Substitutions in a minibinder against proteasome assembly chaperone 3

A phenylalanine on a β-strand marks this site on proteasome assembly chaperone 3 from Hymenochaetaceae, with aliphatic side chains and several loops nearby. The binder is a helical protein of 91 residues. All structures and outcomes here are model predictions, and none has been checked by experiment.

Target: MSSQTHLSRSLNDVETKVAILSYADRVLVLVTQLGKIGHMIQASLPSTVPLLPPTPTDDGLPLIEPPPSVELISIFGSAPSAHLTTLHSLYASHIATLVWTMTAQSEETGKRRDVIVGLAFKNSQDVSAHDTGLSSGEQTTFKGVMSMIVAVLGGKDG

Starting binder: SSKEEKEELIMRTLIMPADANEDLYKEMQKLKKIVKAEGGVDANDEKYVNLVYDVFKDYFDPEYVSPDELYYVAKMGLKVLIDQAEEEENN

A model of the two together, with the target as the first chain:
């Protein structure tokens, strides 16, 4: 049994904190690099949509494909660019899919819990404005955050 | 509305437990005492919205939550504090 609700690691030389607060009807996941509250996004998926098991990888981080029917709703805040808006959507959909695959649905209702994702990253990714997808630094941070989420949900790795 | 209810629930989750942000929690507890002592505080009272706003501007990132939006967020925060103070009056 784990009481771990948060984890802190340096990713790409930036201190990054993840906190996961689990409730009966929702899960809150906060990811911050500046110790502040940022863009808050709700992710939802109908309970009838099946989730594929994660695909194991050589580095131990499971491959996850968010279903195309994941619905993302901005609760408050926003990303300052189209690129960052896309990146925040990738974070929210992947984080939510990890939560849904690694935790139980509500037994009382059979419903998938909404996952609320809060994102606040340090604005050092200006290089990504050169636009061929995620920069090397963005990919490293993304994988690092997913690894932190898996660690917190699994109750391992402090 | 359903969206407004979700926003208030998320706000309560952010400011009422210490686990999300301990320093913010401590500041919110101080403001809750003020709201409780005053009694009858209206969630639209700009005096009290501004007290919450002045705390929130140190805890919300202006790159992701604009100052104008933060006033709306502060009003939600005040609603949560008023509701909590009223629940405690039954003790």
């Amino acid at each position: 049994m784990s009481s771990q609700t948060h984890l802190s690691r340096s990713l790409n030389d930036v201190e990054t904190k993840v906190a996961i607060l689990s409730y009966a009807d929702r899960v809150l996941v906060l990811v911050t690099q500046l110790g502040k509250i940022g863009h808050m996004i709700q992710a939802s998926l109908p309970s009838t949509v099946p989730l594929l098991p994660p695909t194991p990888t050589d580095d131990g981080l499971p491959l996850i494909e968010p279903p195309p029917s994941v619905e993302l709703i901005s609760i408050f805040g926003s990303a300052p660019s189209a690129h960052l808006t896309t990146l925040h959507s990738l974070y929210a959909s992947h984080i939510a899919t990890l939560v849904w695959t690694m935790t139980a649905q509500s037994e009382e209702t059979g419903k998938r819990r909404d996952v609320i994702v809060g994102l606040a990253f340090k604005n050092s990714q200006d290089v990504s404005a050169h636009d061929t997808g995620l920069s090397s630094g963005e990919q490293t941070t993304f994988k690092g955050v997913m690894s932190m989420i898996v660690a917190v949900l699994g109750g391992k790795d402090g | 509305s359903s969206k407004e209810e979700k926003e208030e629930l998320i706000m309560r989750t952010l400011i009422m437990p210490a686990d999300a942000n301990e320093d913010l929690y401590k500041e919110m507890q101080k403001l809750k005492k003020i709201v409780k002592a005053e009694g009858g505080v209206d969630a639209n009272d700009e005096k009290y919205v501004n007290l919450v706003y002045d705390v929130f501007k140190d805890y919300f990132d202006p790159e992701y939550v604009s100052p104008d939006e933060l006033y709306y967020v502060a009003k939600m925060g005040l609603k949560v504090l008023i509701d909590q103070a009223e629940e405690e009056e039954n003790n």

Binder helix 1 lies against the target's strands, the loop after helix 3 follows target I37 and G38, and helix 4 meets that phenylalanine, target F76. Each mutant is compared with the template, the best design so far. Substitutions always refer to the binder.

The first mutant is E7Q/L14A, both in helix 1. E7 rests against target I75, and L14 against target L30, I37 and M40. This is a poorer predicted binder. Q7 adds a hydrogen bond to the I75 backbone, but A14 reaches only target L28 and L30. Less cover for the hydrophobic patch may be the cost, though the substitutions are not tested separately.

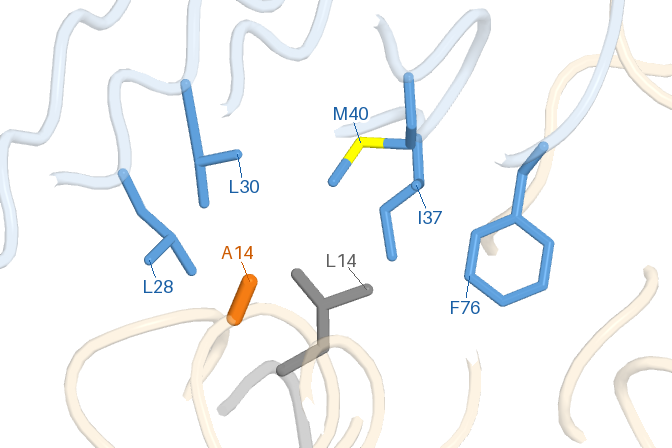
L14A near target L28, L30, I37 and M40, with the old side chain gray, the new one orange and target residues blue. Each close-up shows one of several predicted models, with close polar atoms joined by dashes; the text goes by what most predictions agree on, which may be fewer bonds.

In D58E/M76F, binder D58 in helix 3 grazes target K36, and binder M76 in helix 4 grazes target F76. The pair is predicted to be harmless but brings no gain. E58 makes a backbone hydrogen bond with K36, while the binder's new phenylalanine finds no lasting partner. The template stays.

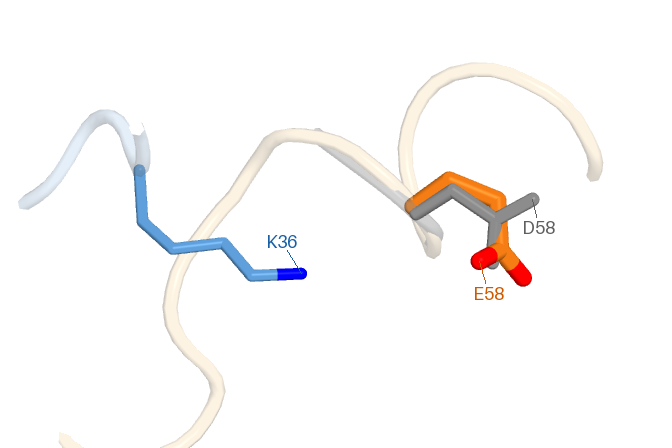
D58E beside target K36.

Y59W/F60Y alters the end of helix 3 and the following loop. Y59 pairs backbone to backbone with target I37, and F60 touches both I37 and F76. The mutant is a much poorer predicted binder. The backbone bond survives, but Y60 loses F76, the binder shifts, and its I10 leaves target I75 and I116. The added bulk of the two rings together may unseat it.

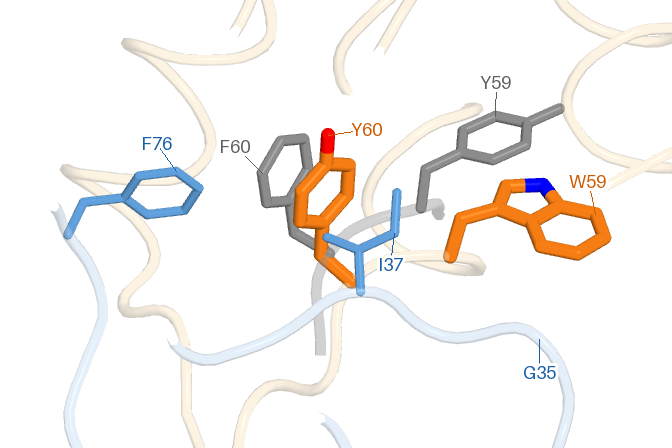
Y59W/F60Y with target G35, I37 and F76.

E5A/M11K returns to helix 1, where E5 has no stable contact and M11 leans on target F76. The result is a better predicted binder and becomes the template. Neither new residue holds a contact, but the pose moves: binder L9 trades target R26 for I75, I10 gains F76, and R12 forms a backbone hydrogen bond with R26. The gain may come from this reseating, which cannot be assigned to either substitution.

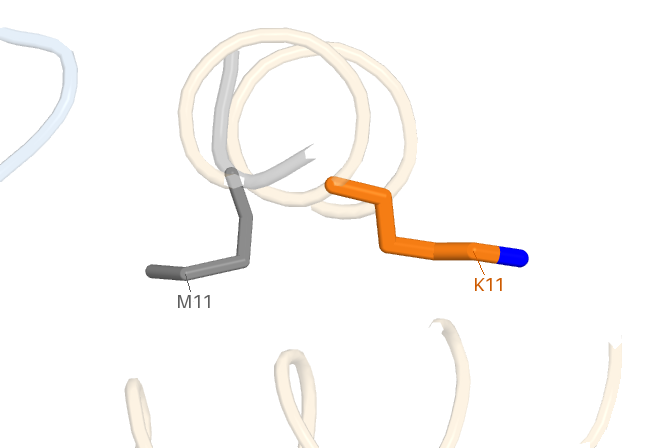
M11K, with the old binder laid onto the new pose and no target residue close enough to draw.

Next is E63R/E69D. Loop residue E63 touches target P80, while E69 in helix 4 lies on F76 and hydrogen-bonds to the G77 backbone. The combination is predicted to be very harmful. R63 bonds to the backbone of target F121 and K122, and the shorter D69 only brushes G77. A positive charge beside K122, or a carboxylate drawn back into the interface, could be responsible.

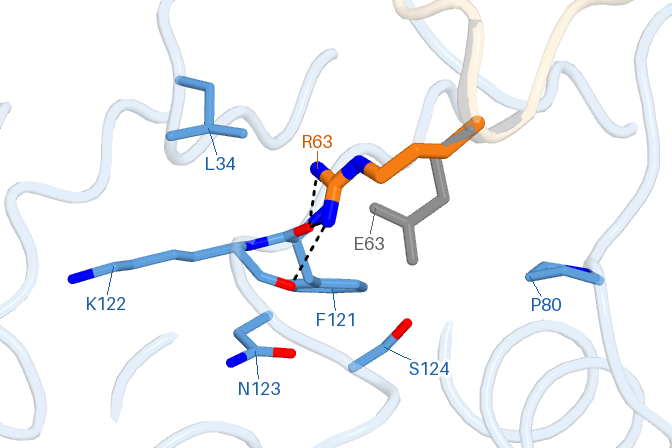
E63R near target P80, F121, K122 and S124.

E46P/Y59H changes two positions in helix 3. E46 makes no lasting target contact, and Y59 supplies the backbone bond to target I37. This pair is predicted to be helpful and is carried forward. H59 keeps the bond and P46 stays clear of the target, so the contacts do not explain the improvement.

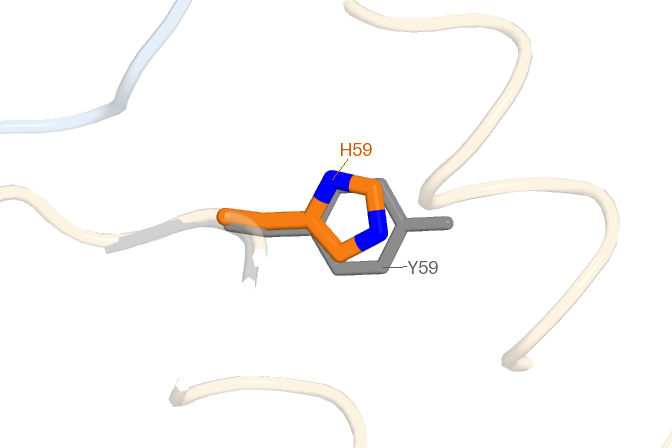
Y59H, with no target residue near enough to be shown.

In D58E/V73L, D58 by now has a backbone hydrogen bond with target K36, and V73 in helix 4 sits against target F76. Predicted binding is about the same, and the template is unchanged. Both contacts persist, although binder I10 loses F76 and V65 loses target G38. Leucine seems to fit without adding anything useful.

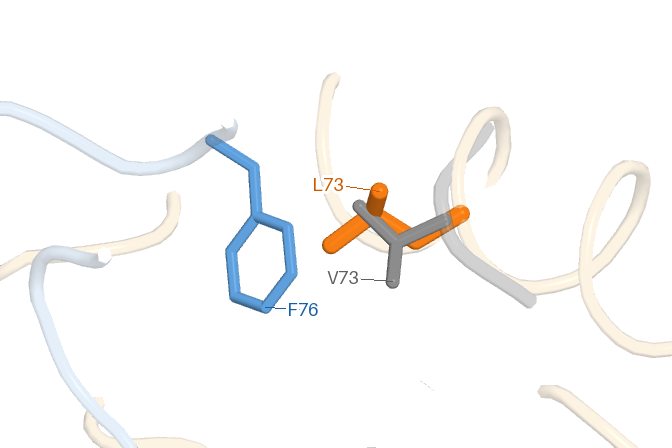
V73L beside target F76.

L14F/E63D replaces L14, which in this pose touches target F76, and E63, which touches P80. It is a far poorer predicted binder. F14 hardly meets F76, and D63 only skims target S78 and P80. The rigid ring may fit badly at position 14, or aspartate may hold its charge too close to the loop; the mutant does not distinguish these.

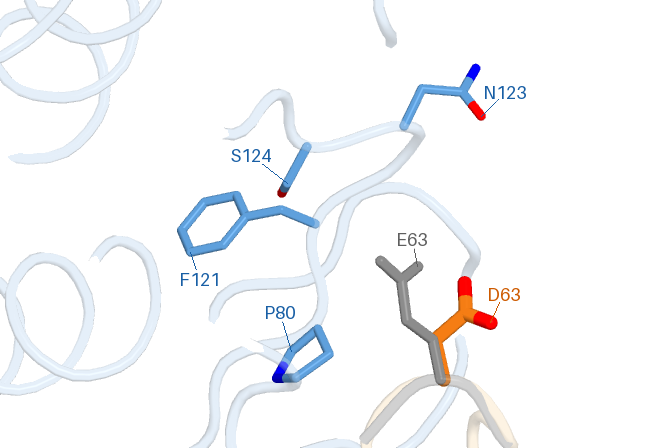
E63D near target P80, F121 and S124.

I10L/L24A follows. I10 in helix 1 spans target I75 and F76, and L24 in helix 2 just reaches I37. The substitutions are predicted to be strongly harmful. L10 retains only F76, A24 loses its contact, and binder L9 and T13 also lose partners on the strands. Isoleucine's branching may help seat helix 1, though trimming L24 could also loosen the binder's own packing.

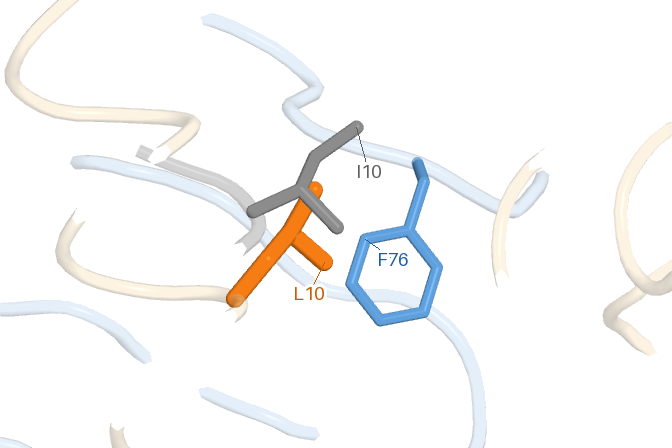
I10L beside target F76, with the old binder overlaid on the new pose.

In D19Y/F60I, binder D19 in helix 1 has a backbone hydrogen bond with target H6, and F60 bridges target I37 and F76. Predicted binding is much poorer. Y19 settles against target A19 and L21, but I60 merely grazes K36 and I37, and binder T13 leaves I75 and F76. Loss of the bridging ring is a plausible cause, although D19Y may contribute.

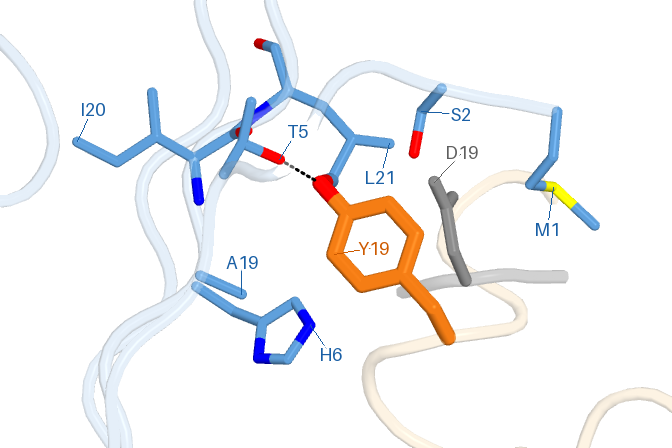
D19Y near target H6, A19 and L21.

P17L/Q84E replaces a helix 1 proline that touches target L21 and Y23, and a helix 4 glutamine with no stable contact. The mutant is a better predicted binder and takes over as the template. L17 covers target L30, I37 and M40, the patch that L14 occupied at the start, and binder M16 moves from I37 to Y23, R26 and L28. E84 stays off the target. Leucine probably helps by burying this patch and by restoring the helical backbone NH that proline lacks, though it is not tested alone.

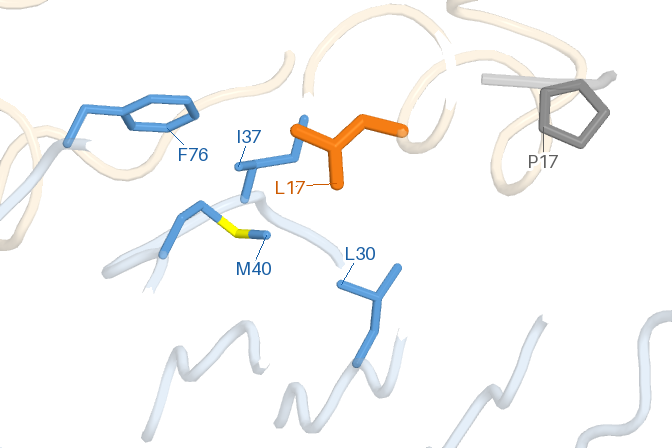
P17L with target L30, I37, M40 and F76, the old binder laid onto the new pose.

For L14I/E63G, L14 starts against target F76, while E63 touches P80 and now hydrogen-bonds to S124. The pair is predicted to be harmless and is not kept. I14 has no persistent contact and G63 only skims the loop, while binder D61 gains target L34. Neither old contact appears essential, so lost contacts alone are unlikely to explain L14F/E63D.

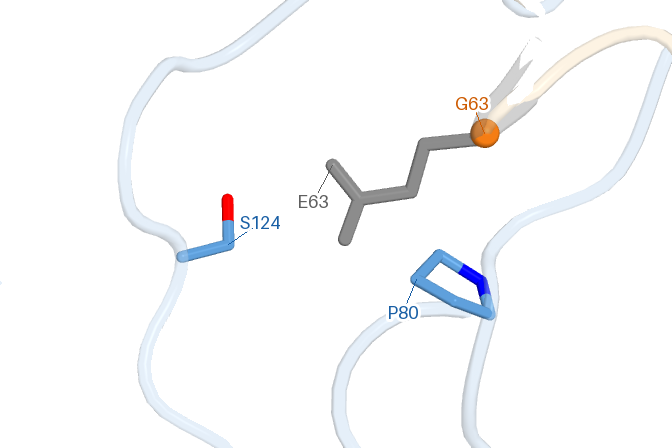
E63G near target P80 and S124.

K6F/E69I replaces two charged residues. K6 in helix 1 bonds to the target S74 backbone and touches I75, and E69 bonds to the G77 backbone and touches F76. The mutant is a comparable predicted binder, leaving the template in place. F6 keeps I75, I69 makes only glancing contact, and both hydrogen bonds disappear. Such bonds may gain little over bonds to water, and losing the one to G77 probably does not account for E63R/E69D.

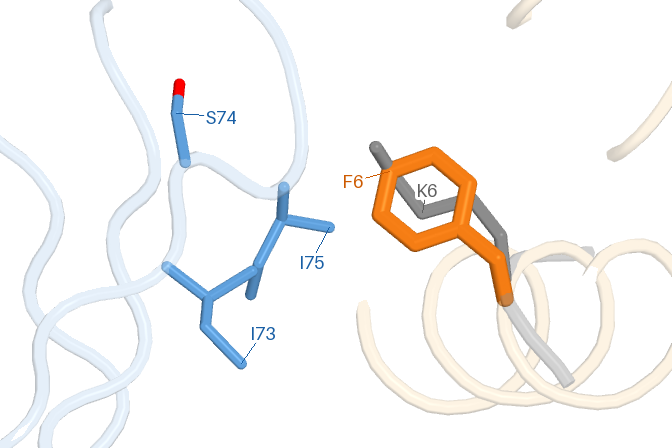
K6F beside target I73, S74 and I75.

In L17I/F60Y, L17 covers target L30, I37 and M40, and F60 joins I37 to F76. These substitutions are predicted to be neutral and are not adopted. I17 gives up L30 but holds the rest, and Y60 keeps both partners. Tyrosine can therefore fit here, which suggests that the earlier Y59W/F60Y loss involved the tryptophan or the earlier pose.

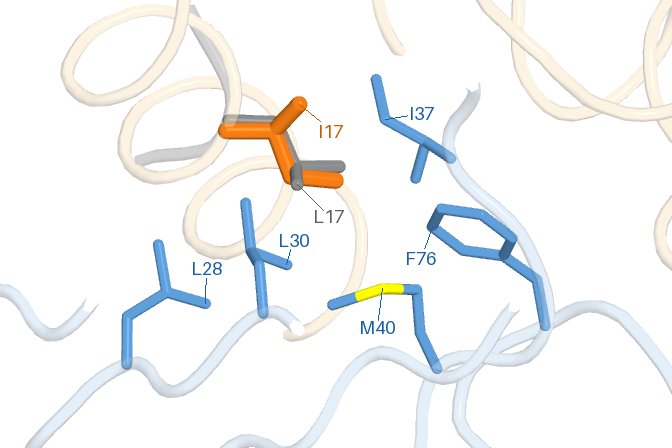
L17I among target L28, L30, I37, M40 and F76.

R12E/P46E reverses a charge in helix 1 and restores the original residue at position 46. R12 forms a salt bridge with target D25 but also lies against the like-charged R26, while P46 has no stable contact. The change is predicted to be harmless, with no advantage over the template. E12 forms a salt bridge with R26 instead, so this mixed-charge loop seems to accept either sign. The easy reversal at 46 hints that H59 supplied the earlier gain.

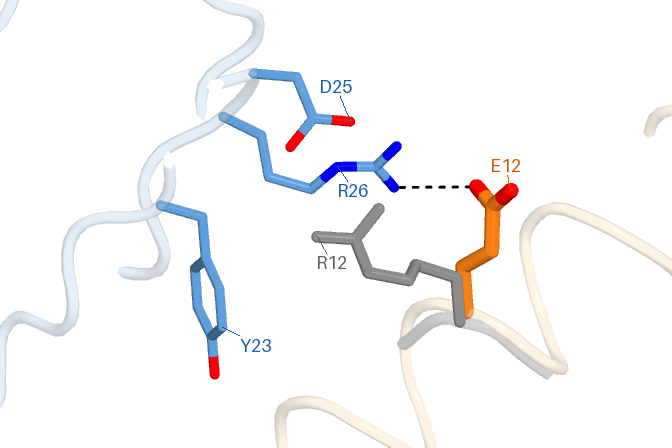
R12E near target Y23, D25 and R26.

F60Y/E63I alters the loop where F60 touches target I37 and F76, and E63 touches P80 and bonds to S124. Predicted binding is essentially unchanged, so the template stands. Y60 preserves both contacts, I63 keeps P80 without the hydrogen bond, and binder Y64 gains target H39. Again, tyrosine appears to serve at 60, and glutamate seems dispensable at 63.

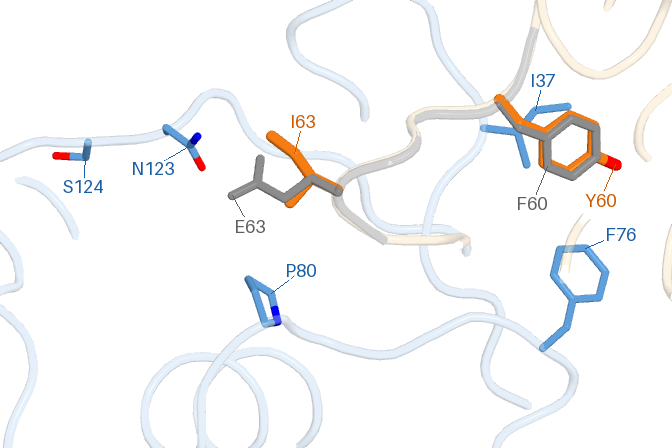
F60Y/E63I with target I37, F76, P80 and S124.

The best design overall is the P17L/Q84E mutant, carrying E5A/M11K/P17L/E46P/Y59H/Q84E relative to the start. It is a far better predicted binder than the starting design, with a confidently modelled interface.

Final binder: SSKEAKEELIKRTLIMLADANEDLYKEMQKLKKIVKAEGGVDANDPKYVNLVYDVFKDHFDPEYVSPDELYYVAKMGLKVLIDEAEEEENN

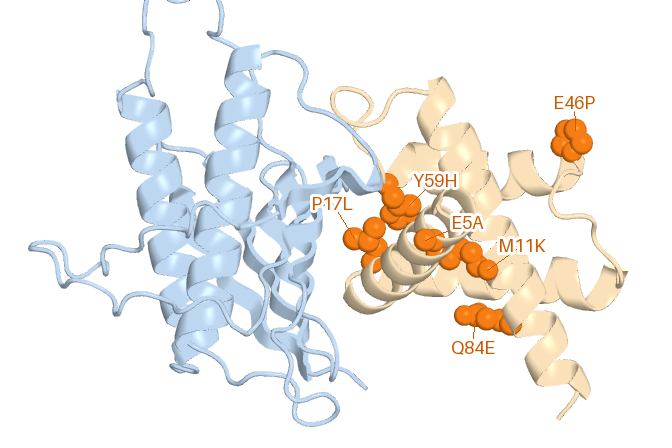
The whole final complex, with the target pale blue, the binder pale orange and side chains that differ from the start as orange spheres.

The predictions favor a binder that surrounds target F76 and covers the neighboring L30, I37 and M40 patch with nonpolar side chains. Binder I10, T13, L14, F60, V65, E69 and V73 gather around F76, leucine or isoleucine at 17 covers the patch, and M16 extends toward target Y23 and L28. Position 60 appears to need an aromatic ring, either phenylalanine or tyrosine. Isoleucine is the safer choice at 10, and leucine or isoleucine at 14.

Backbone hydrogen bonds from binder H59 and D61 hold target I37. Binder Y64 lies among target G38, P80, H88 and A120 and bonds to the S78 and F121 backbones, although its importance is never tested by substitution. Positions 6, 12, 63 and 69 tolerate some very different side chains, and extra polar contacts do not reliably improve predicted binding.

The predictions argue against alanine or phenylalanine at 14, leucine at 10, tryptophan at 59, isoleucine at 60, arginine or aspartate at 63 and aspartate at 69. Each appears only alongside another substitution, as do E7Q, D19Y and L24A, so these cautions apply most firmly to the pairs. Proline at 17 also seems best avoided in favor of an aliphatic side chain that reaches the hydrophobic patch.